Engineer: The target is a CobW/HypB/UreG nucleotide-binding domain-containing protein from Clostridium, possibly just one domain of it: MRADLEIVCGFIEAGKTAFINALNELTKIKDEDTFIILTEDGHSKIEENSKEYKVIYFNDDISLIASKIKVAICQYKPYKIIIEYNGTYTMEEFYKTYAETLNKYCRLKCVYYIINGRTFLYYFKNLSELFIPYIENSNLILINNCKEITNKEIDEIYHIISSINYSGHILFSDDNSAILNELRKSNLFLNNKYRKIKMNFRKRFN

The starting nanobody, numbered sequentially along its chain, is: QVQLQESGGGLVQAGGSLRLSCAASGNRSSFRLMGWYRQAPGKEREFVAAILLNGTTYYADSVKGRFTISRDNAKNTVYLQMNSLKPEDTAVYYCASQLPAYWGQGTQVTVSS

The predicted pose of the binder on its target:
Amino acid sequence: MRADLEIVCGFIEAGKTAFINALNELTKIKDEDTFIILTEDGHSKIEENSKEYKVIYFNDDISLIASKIKVAICQYKPYKIIIEYNGTYTMEEFYKTYAETLNKYCRLKCVYYIINGRTFLYYFKNLSELFIPYIENSNLILINNCKEITNKEIDEIYHIISSINYSGHILFSDDNSAILNELRKSNLFLNNKYRKIKMNFRKRFN
Amino acid sequence: QVQLQESGGGLVQAGGSLRLSCAASGNRSSFRLMGWYRQAPGKEREFVAAILLNGTTYYADSVKGRFTISRDNAKNTVYLQMNSLKPEDTAVYYCASQLPAYWGQGTQVTVSS
Repeated sequence: MRADLEIVCGFIEAGKTAFINALNELTKIKDEDTFIILTEDGHSKIEENSKEYKVIYFNDDISLIASKIKVAICQYKPYKIIIEYNGTYTMEEFYKTYAETLNKYCRLKCVYYIINGRTFLYYFKNLSELFIPYIENSNLILINNCKEITNKEIDEIYHIISSINYSGHILFSDDNSAILNELRKSNLFLNNKYRKIKMNFRKRFN
Repeated sequence: QVQLQESGGGLVQAGGSLRLSCAASGNRSSFRLMGWYRQAPGKEREFVAAILLNGTTYYADSVKGRFTISRDNAKNTVYLQMNSLKPEDTAVYYCASQLPAYWGQGTQVTVSS
């Protein structure tokens, strides 16, 4: 049986690691091993629990470490894999690696995109093409660090994102510490259950 | 950990050209998105150009057609070719990595009329 694969995307300091910690807390299942694969160093650390989580650090591109991921899957046979994916990589690069190597060993189930609410409007103005593939392809988009922005800015971010992705879920969080509560309130992670989160495959690459 | 060193700034007459360089050292993953920003006296720092590892480029409207960003991945070096320079291009130019998480110290570009 292929492991479930989830990918958490975003630029550094957006809150990807804090999101993964919150996601693990909500979705942990007794006797189900989860691998967490980190592709960059960050300020936050994943909380390790030897009974429930295996954290694997790779400091290379997803395309360069795919064979190592394959070996780890075959050795440990996890139920779920979470990849922390830096926003400077492309969705095309991810989907190519997935199609060529990983899809035989795991099934892509969810794509999460973590956006720094403090900086999104500034960078989207000039770098929108870097954001749009992630927005389009994500099942859930979390705008973090919203304590530091105005309600007008929140509304503007919402309009931009919802105009690009009609089917994805959009959540707002004040900061890293609020993420878990926002995920709980969403009801998206109930048993049976990622059914409310649907993978958007429009931008899959051949 | 990550170090960015700009070079190539200087004084040039309007209509002239300069080429800025940014040498990067440290963790290779930190250099996938590289870019240039600039700050004129009394103004906010503004985006100029960015380039991904795969060669995809982005430009501010004010520099499109005049500036070209490029990279040499073997040398971990990013370049900004600035053509048809105008006095309003006068600024300190900063190399940056990611969106941005790391900054260089800056190099002065002065365009005289």

Analyst: Every structure here, and every rise, fall or lack of change in affinity, is computed rather than measured.

Engineer: The first trial is R28P+S29Q, in the binder's CDR1. What happens?

Analyst: Predicted affinity is much lower. In the baseline, R28 grazes the target's D60 and D61, and S29 grazes its T39, E40 and Y89. The variant can't be placed reliably, so its contacts are unknown. Proline may restrict the loop's backbone, but either edit could be responsible.

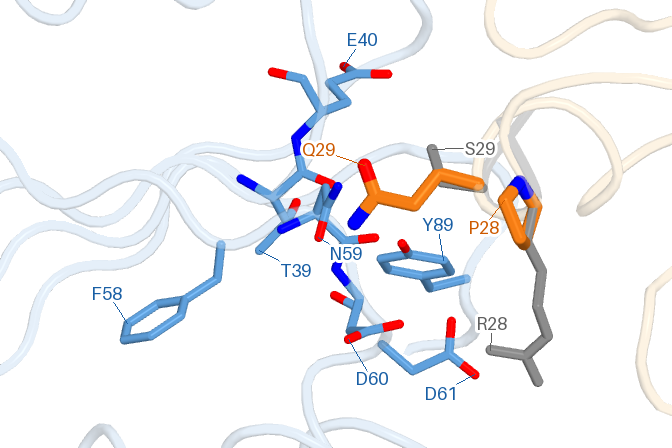
R28P+S29Q laid onto the baseline pose near the target's T39, E40, D60, D61 and Y89, with old side chains gray, new ones orange and target residues blue. Here and below, any dashes link polar atoms that lie close in one sampled model; only those that persist from model to model count as bonds in the text.

Engineer: What about L99F+P100I, in CDR3?

Analyst: The pair gives lower predicted affinity, with no dependable pose. The binder's L99 normally sits against the target's F11, Y123 and F131, and P100 also rests on Y123. Both replacements are hydrophobic, which suggests that this aromatic patch needs a particular shape as well.

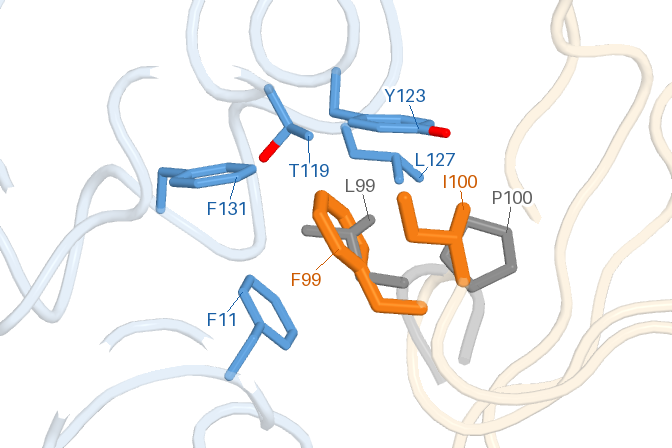
L99F+P100I beside the target's F11, Y123 and F131.

Engineer: And Q98W, next door?

Analyst: Predicted affinity is lower. The binder's Q98 lies against I12 in a target loop. Tryptophan is much larger and lacks glutamine's amide, so it may fit poorly, though the variant's placement is too uncertain to show that.

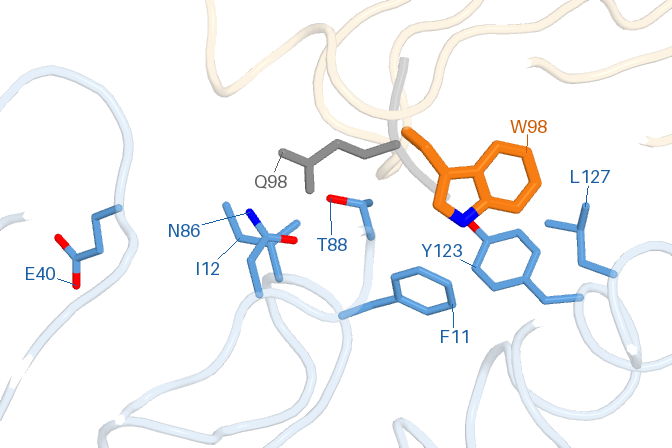
Q98W near the target's F11, I12, N86 and T88.

Engineer: How does S29I fare?

Analyst: It has higher predicted affinity and becomes the baseline. Where serine only skims the target's T39, E40 and Y89, isoleucine settles against all of them and reaches N86 on a strand. The larger nonpolar side chain probably fills space that serine leaves open beside the tyrosine ring.

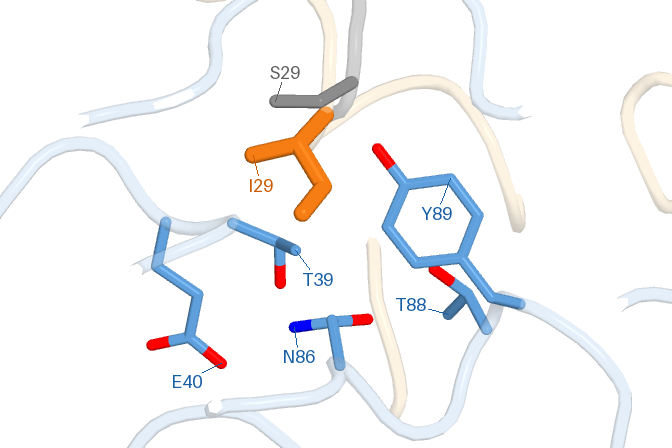
S29I among the target's T39, E40, N86 and Y89.

Engineer: Staying in CDR1, what does R32G do?

Analyst: Predicted affinity comes out lower. The binder's R32 forms a salt bridge with the target's helical E93, hydrogen-bonds to the backbone of T88, and lies along T88 and Y89. Glycine keeps only a faint touch on T88. The binder's L52 gains contact with T88, and its Y102 with I12, but these apparently can't replace arginine's charge and reach.

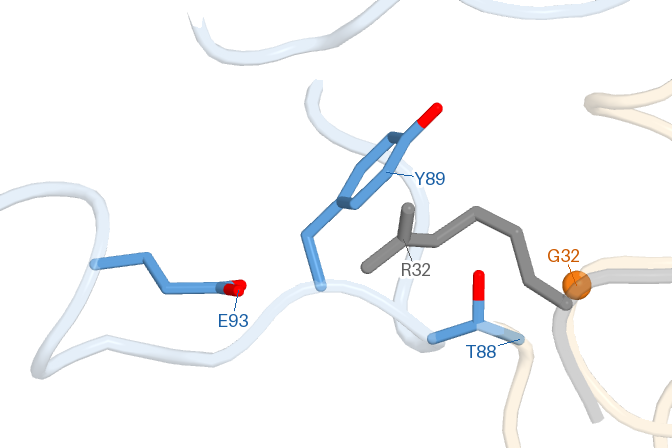
R32G facing the target's T88, Y89 and E93.

Engineer: Next is T56I+P100E, in CDR2 and CDR3.

Analyst: Together they leave predicted affinity lower. Binder position 56 makes no lasting contact with either side chain. E100 stays against the target's Y123 and adds a hydrogen bond to it, while the binder's L33 gains F11. However, the binder's R45 loses its backbone hydrogen bond with Y122, its Y58 loses E129, and its L99 loses F131. Those losses may outweigh the gains, but this trial can't separate the edits.

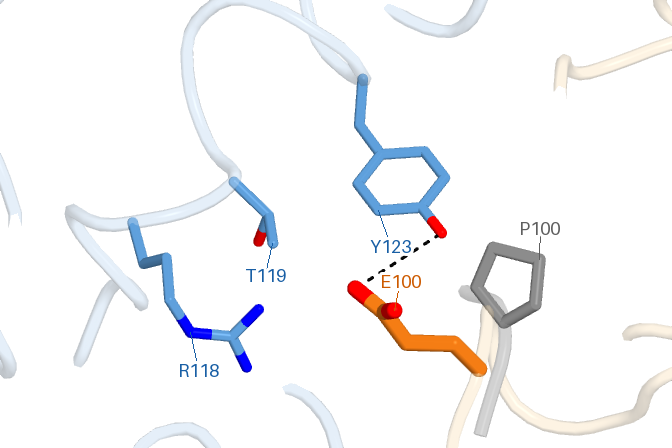
P100E near the target's R118, T119 and Y123.

Engineer: What comes of R28H alone?

Analyst: Lower predicted affinity. Arginine's glancing contact with the target's D61 disappears, and the binder's L52 picks up T88. Such small changes don't explain the result well.

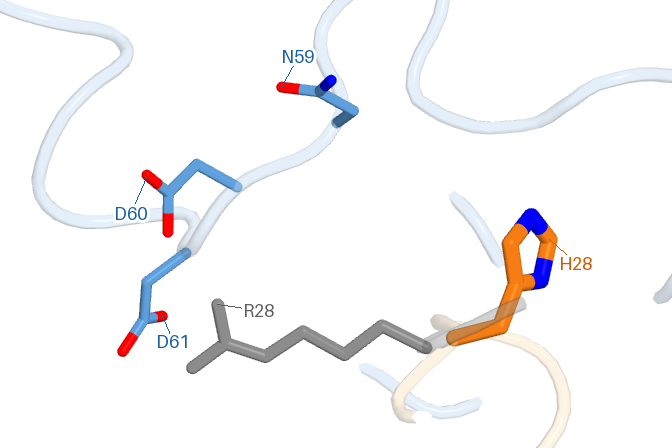
R28H near the target's N59, D60 and D61.

Engineer: And N27V+P100R, in CDR1 and CDR3?

Analyst: Predicted affinity is far lower, and the variant finds no trustworthy pose. In the baseline, the binder's N27 lies against the target's D41, and P100 against Y123. Valine removes a polar group beside an acid, and arginine puts a long, positive side chain where a compact ring sits. Either might do the damage.

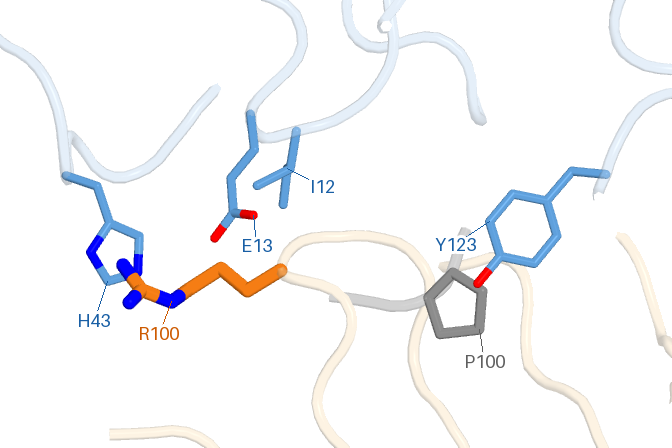
P100R laid onto the baseline pose near the target's I12, E13, H43 and Y123.

Engineer: How about R28S+L53V, in CDR1 and CDR2?

Analyst: Here predicted affinity is higher, and both edits join the baseline. Like histidine, S28 gives up the light touch on the target's D61, and binder position 53 has no regular contact before or after. The contacts don't account for the gain, and neither edit can take the credit alone.

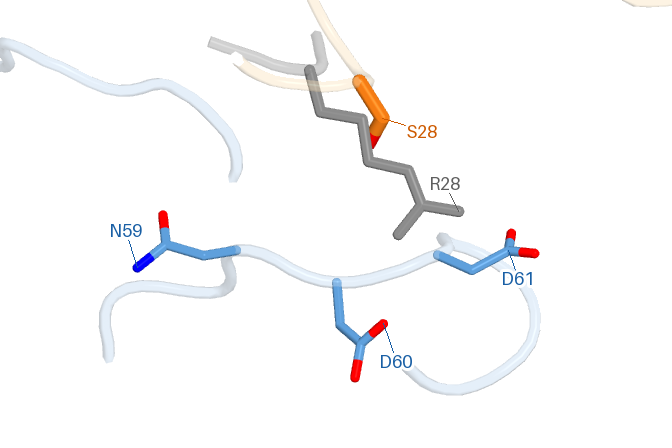
R28S near the target's N59, D60 and D61.

Engineer: What does T56I do by itself?

Analyst: On its own it gives lower predicted affinity. Neither threonine nor isoleucine holds on to the target, but the binder's nearby Y58 loses the target's E129, as it does with T56I+P100E. The effect may be indirect, with the swap of a hydroxyl for more hydrocarbon changing how CDR2 sits beside this acidic residue.

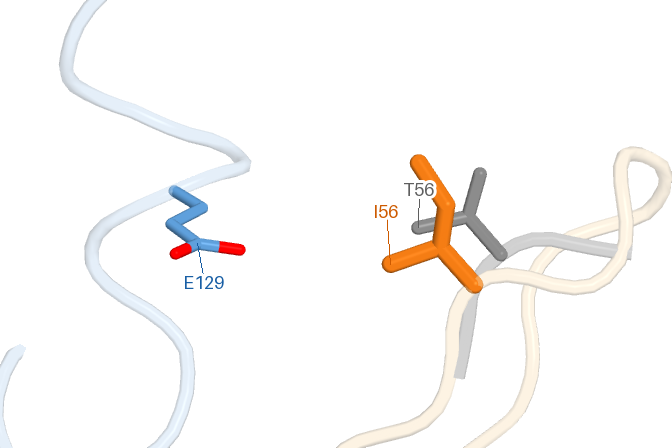
T56I with the target's E129.

Engineer: Back in CDR3, what about Q98D?

Analyst: Predicted affinity is sharply lower. In the current baseline, the binder's Q98 rests on the target's I12 and hydrogen-bonds to N86 and T88. Aspartate is shorter and charged, and its side chain can't donate a hydrogen bond. The variant's pose is unresolved, but together with Q98W this suggests that the site suits a neutral amide of glutamine's length.

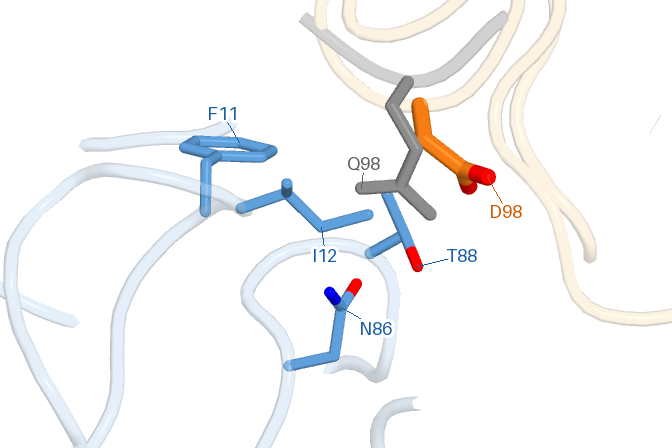
Q98D laid onto the baseline pose near the target's F11, I12, N86 and T88.

Engineer: Then L33Q+Y102D, in CDR1 and CDR3?

Analyst: That pair has much lower predicted affinity and can't be positioned with any certainty. The binder's L33 normally nestles against the target's T88 and L130, while Y102 only brushes I12. Both edits put more polar groups near nonpolar surface. Leucine has more contact to lose, but its share of the effect is unknown.

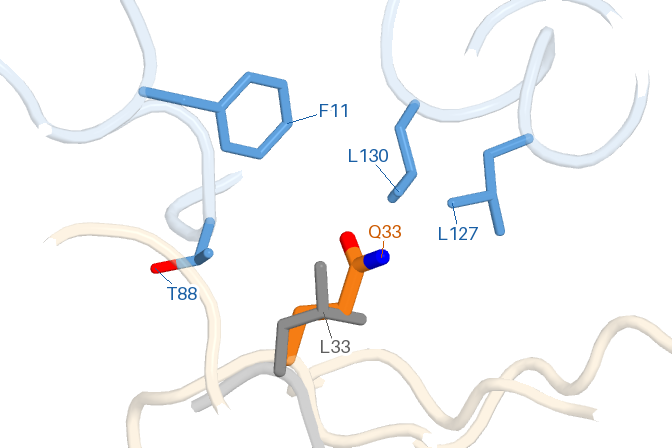
L33Q laid onto the baseline pose near the target's F11, T88, L127 and L130.

Engineer: What is the outcome of L52F, in CDR2?

Analyst: Far lower predicted affinity. The binder's L52 lightly touches the target's T88 and L130, whereas phenylalanine presses against both and reaches T90. The contact list alone doesn't explain the drop. The rigid ring may crowd the space between the target's loop and helix, and more contact need not mean a better fit.

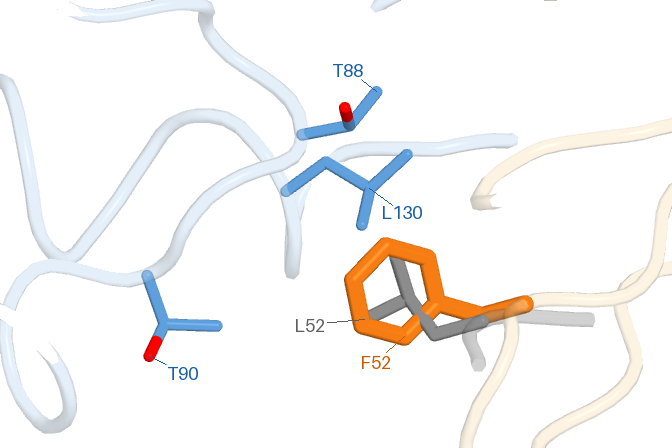
L52F among the target's T88, T90 and L130.

Engineer: And Y58G+P100E, in CDR2 and CDR3?

Analyst: Predicted affinity is higher, so this becomes the baseline. The binder's Y58 covers the target's L127, E129 and L130, while glycine just skims N126 and L127. E100 again lies against Y123 and hydrogen-bonds to it. Elsewhere on the binder, Y37 gains a hydrogen bond to Y123, A50 meets L127, and L33 meets F11. Its Q98 loses the hydrogen bond to T88, and L99 loses F131.

Engineer: How does that square with T56I+P100E?

Analyst: T56I is unfavorable alone, so that pairing says little against glutamate. Here, removing the tyrosine may let the binder settle closer to the target's helical surface, with E100 helping to hold Y123. Neither edit appears alone, so the gain belongs to the pair.

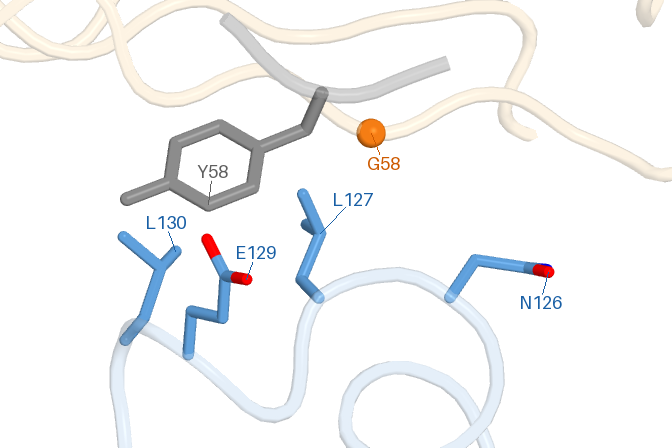
Y58G beside the target's N126, L127, E129 and L130.

Engineer: What about L33F+L99I, in CDR1 and CDR3?

Analyst: These make predicted affinity much lower. The binder's F33 keeps the target's T88 and L130, but trades F11 for Y123 and L127. I99 keeps leucine's contacts with F11 and Y123. The binder's Q98 regains its hydrogen bond to T88, yet its F47 and A50 both lose L127. The new ring may displace them, though the change in branching at 99 could also matter.

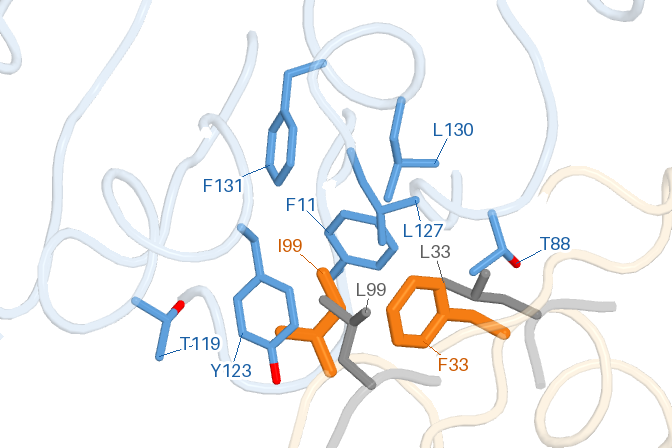
L33F+L99I among the target's F11, T88, Y123, L127 and L130.

Engineer: How does L33W+N54Q turn out, in CDR1 and CDR2?

Analyst: Predicted affinity is far lower, and no convincing pose emerges. The binder's L33 fits among the target's F11, T88 and L130, where tryptophan may be too large, while N54 only grazes T90. Every variant replacing L33 fares badly, which points to leucine's size and nonpolar character, although each carries a second edit.

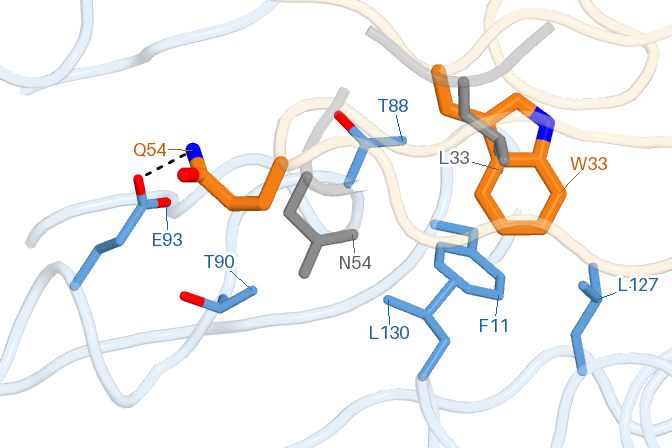
L33W+N54Q near the target's F11, T88, T90 and L130.

Engineer: And F31L+T56I, in CDR1 and CDR2?

Analyst: The result is lower predicted affinity. Binder position 31 has no consistent target contact either way. In this baseline T56 does lie against the target's E129, and isoleucine does too, while the binder's I29 gains T39 and N59. Those contacts don't explain the decline. It agrees with the earlier T56I results, but F31L may contribute.

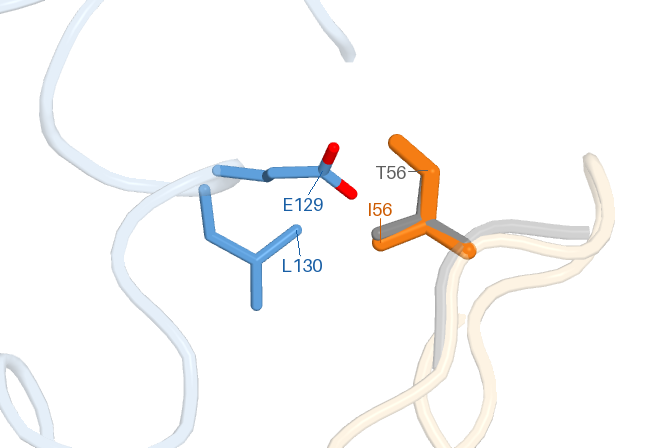
T56I beside the target's E129 and L130.

Engineer: What happens with R32P+Y102F, in CDR1 and CDR3?

Analyst: Predicted affinity ends up much lower, with the variant's position left uncertain. Proline can't reproduce the binder's R32 salt bridge to the target's E93 or its hydrogen bond to the T88 backbone, and it constrains the loop. Y102F only removes a hydroxyl from a binder residue that hardly meets I12. Given R32G, losing arginine is the likelier cause, though this pair doesn't isolate it.

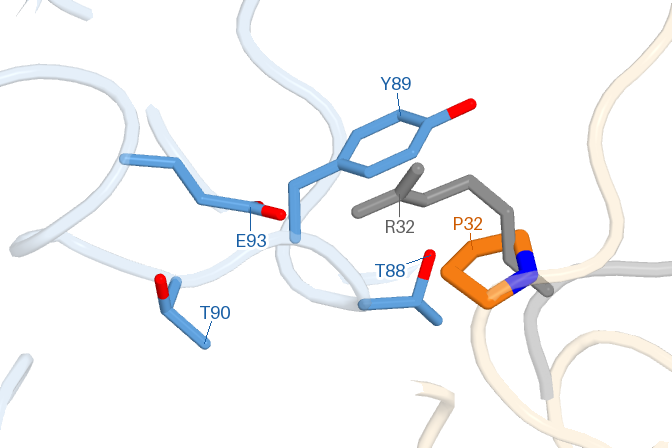
R32P facing the target's T88, Y89, T90 and E93.

Engineer: Which design is best overall?

Analyst: The one carrying R28S+S29I+L53V+Y58G+P100E. Its predicted affinity is much higher than the starting design's, and its interface is modelled with confidence. Its sequence is: QVQLQESGGGLVQAGGSLRLSCAASGNSISFRLMGWYRQAPGKEREFVAAILVNGTTGYADSVKGRFTISRDNAKNTVYLQMNSLKPEDTAVYYCASQLEAYWGQGTQVTVSS

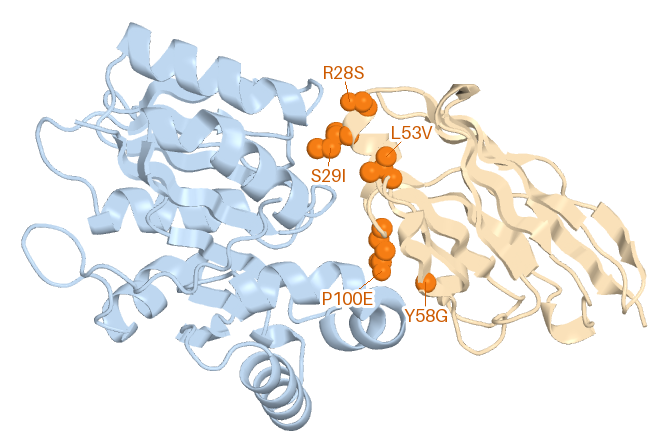
The whole final complex, with the target pale blue, the binder pale orange and the side chains that differ from the start as orange spheres.

Engineer: So what does this target want from a binder?

Analyst: Along the target's loops and the adjoining strand, the predictions favor isoleucine at binder position 29 against N86 and Y89, arginine at 32 to bridge to the helical E93 and bond to the T88 backbone, and glutamine at 98 to hydrogen-bond with N86. The nonpolar center appears to suit leucines: the binder's L33 and L52 meet T88 and L130, and its L99 meets F11 and Y123, with A101 against I12 nearby.

On the target's helical surface, the favored design has glycine at binder position 58 together with glutamate at 100. The binder's E100 and framework Y37 hydrogen-bond to Y123, its F47 lies against Y122 and L127, its A50 meets L127, and its T56 meets E129. The binder's own D61 forms a salt bridge with the target's K125. Serine at 28 and valine at 53 are favored as a pair, for no visible reason.

The predictions argue against aromatic bulk at binder positions 52 and 98, aspartate at 98, isoleucine at 56, histidine at 28 and removing R32. On the weaker evidence of paired edits, they also discourage replacing L33 or L99, or putting proline into CDR1.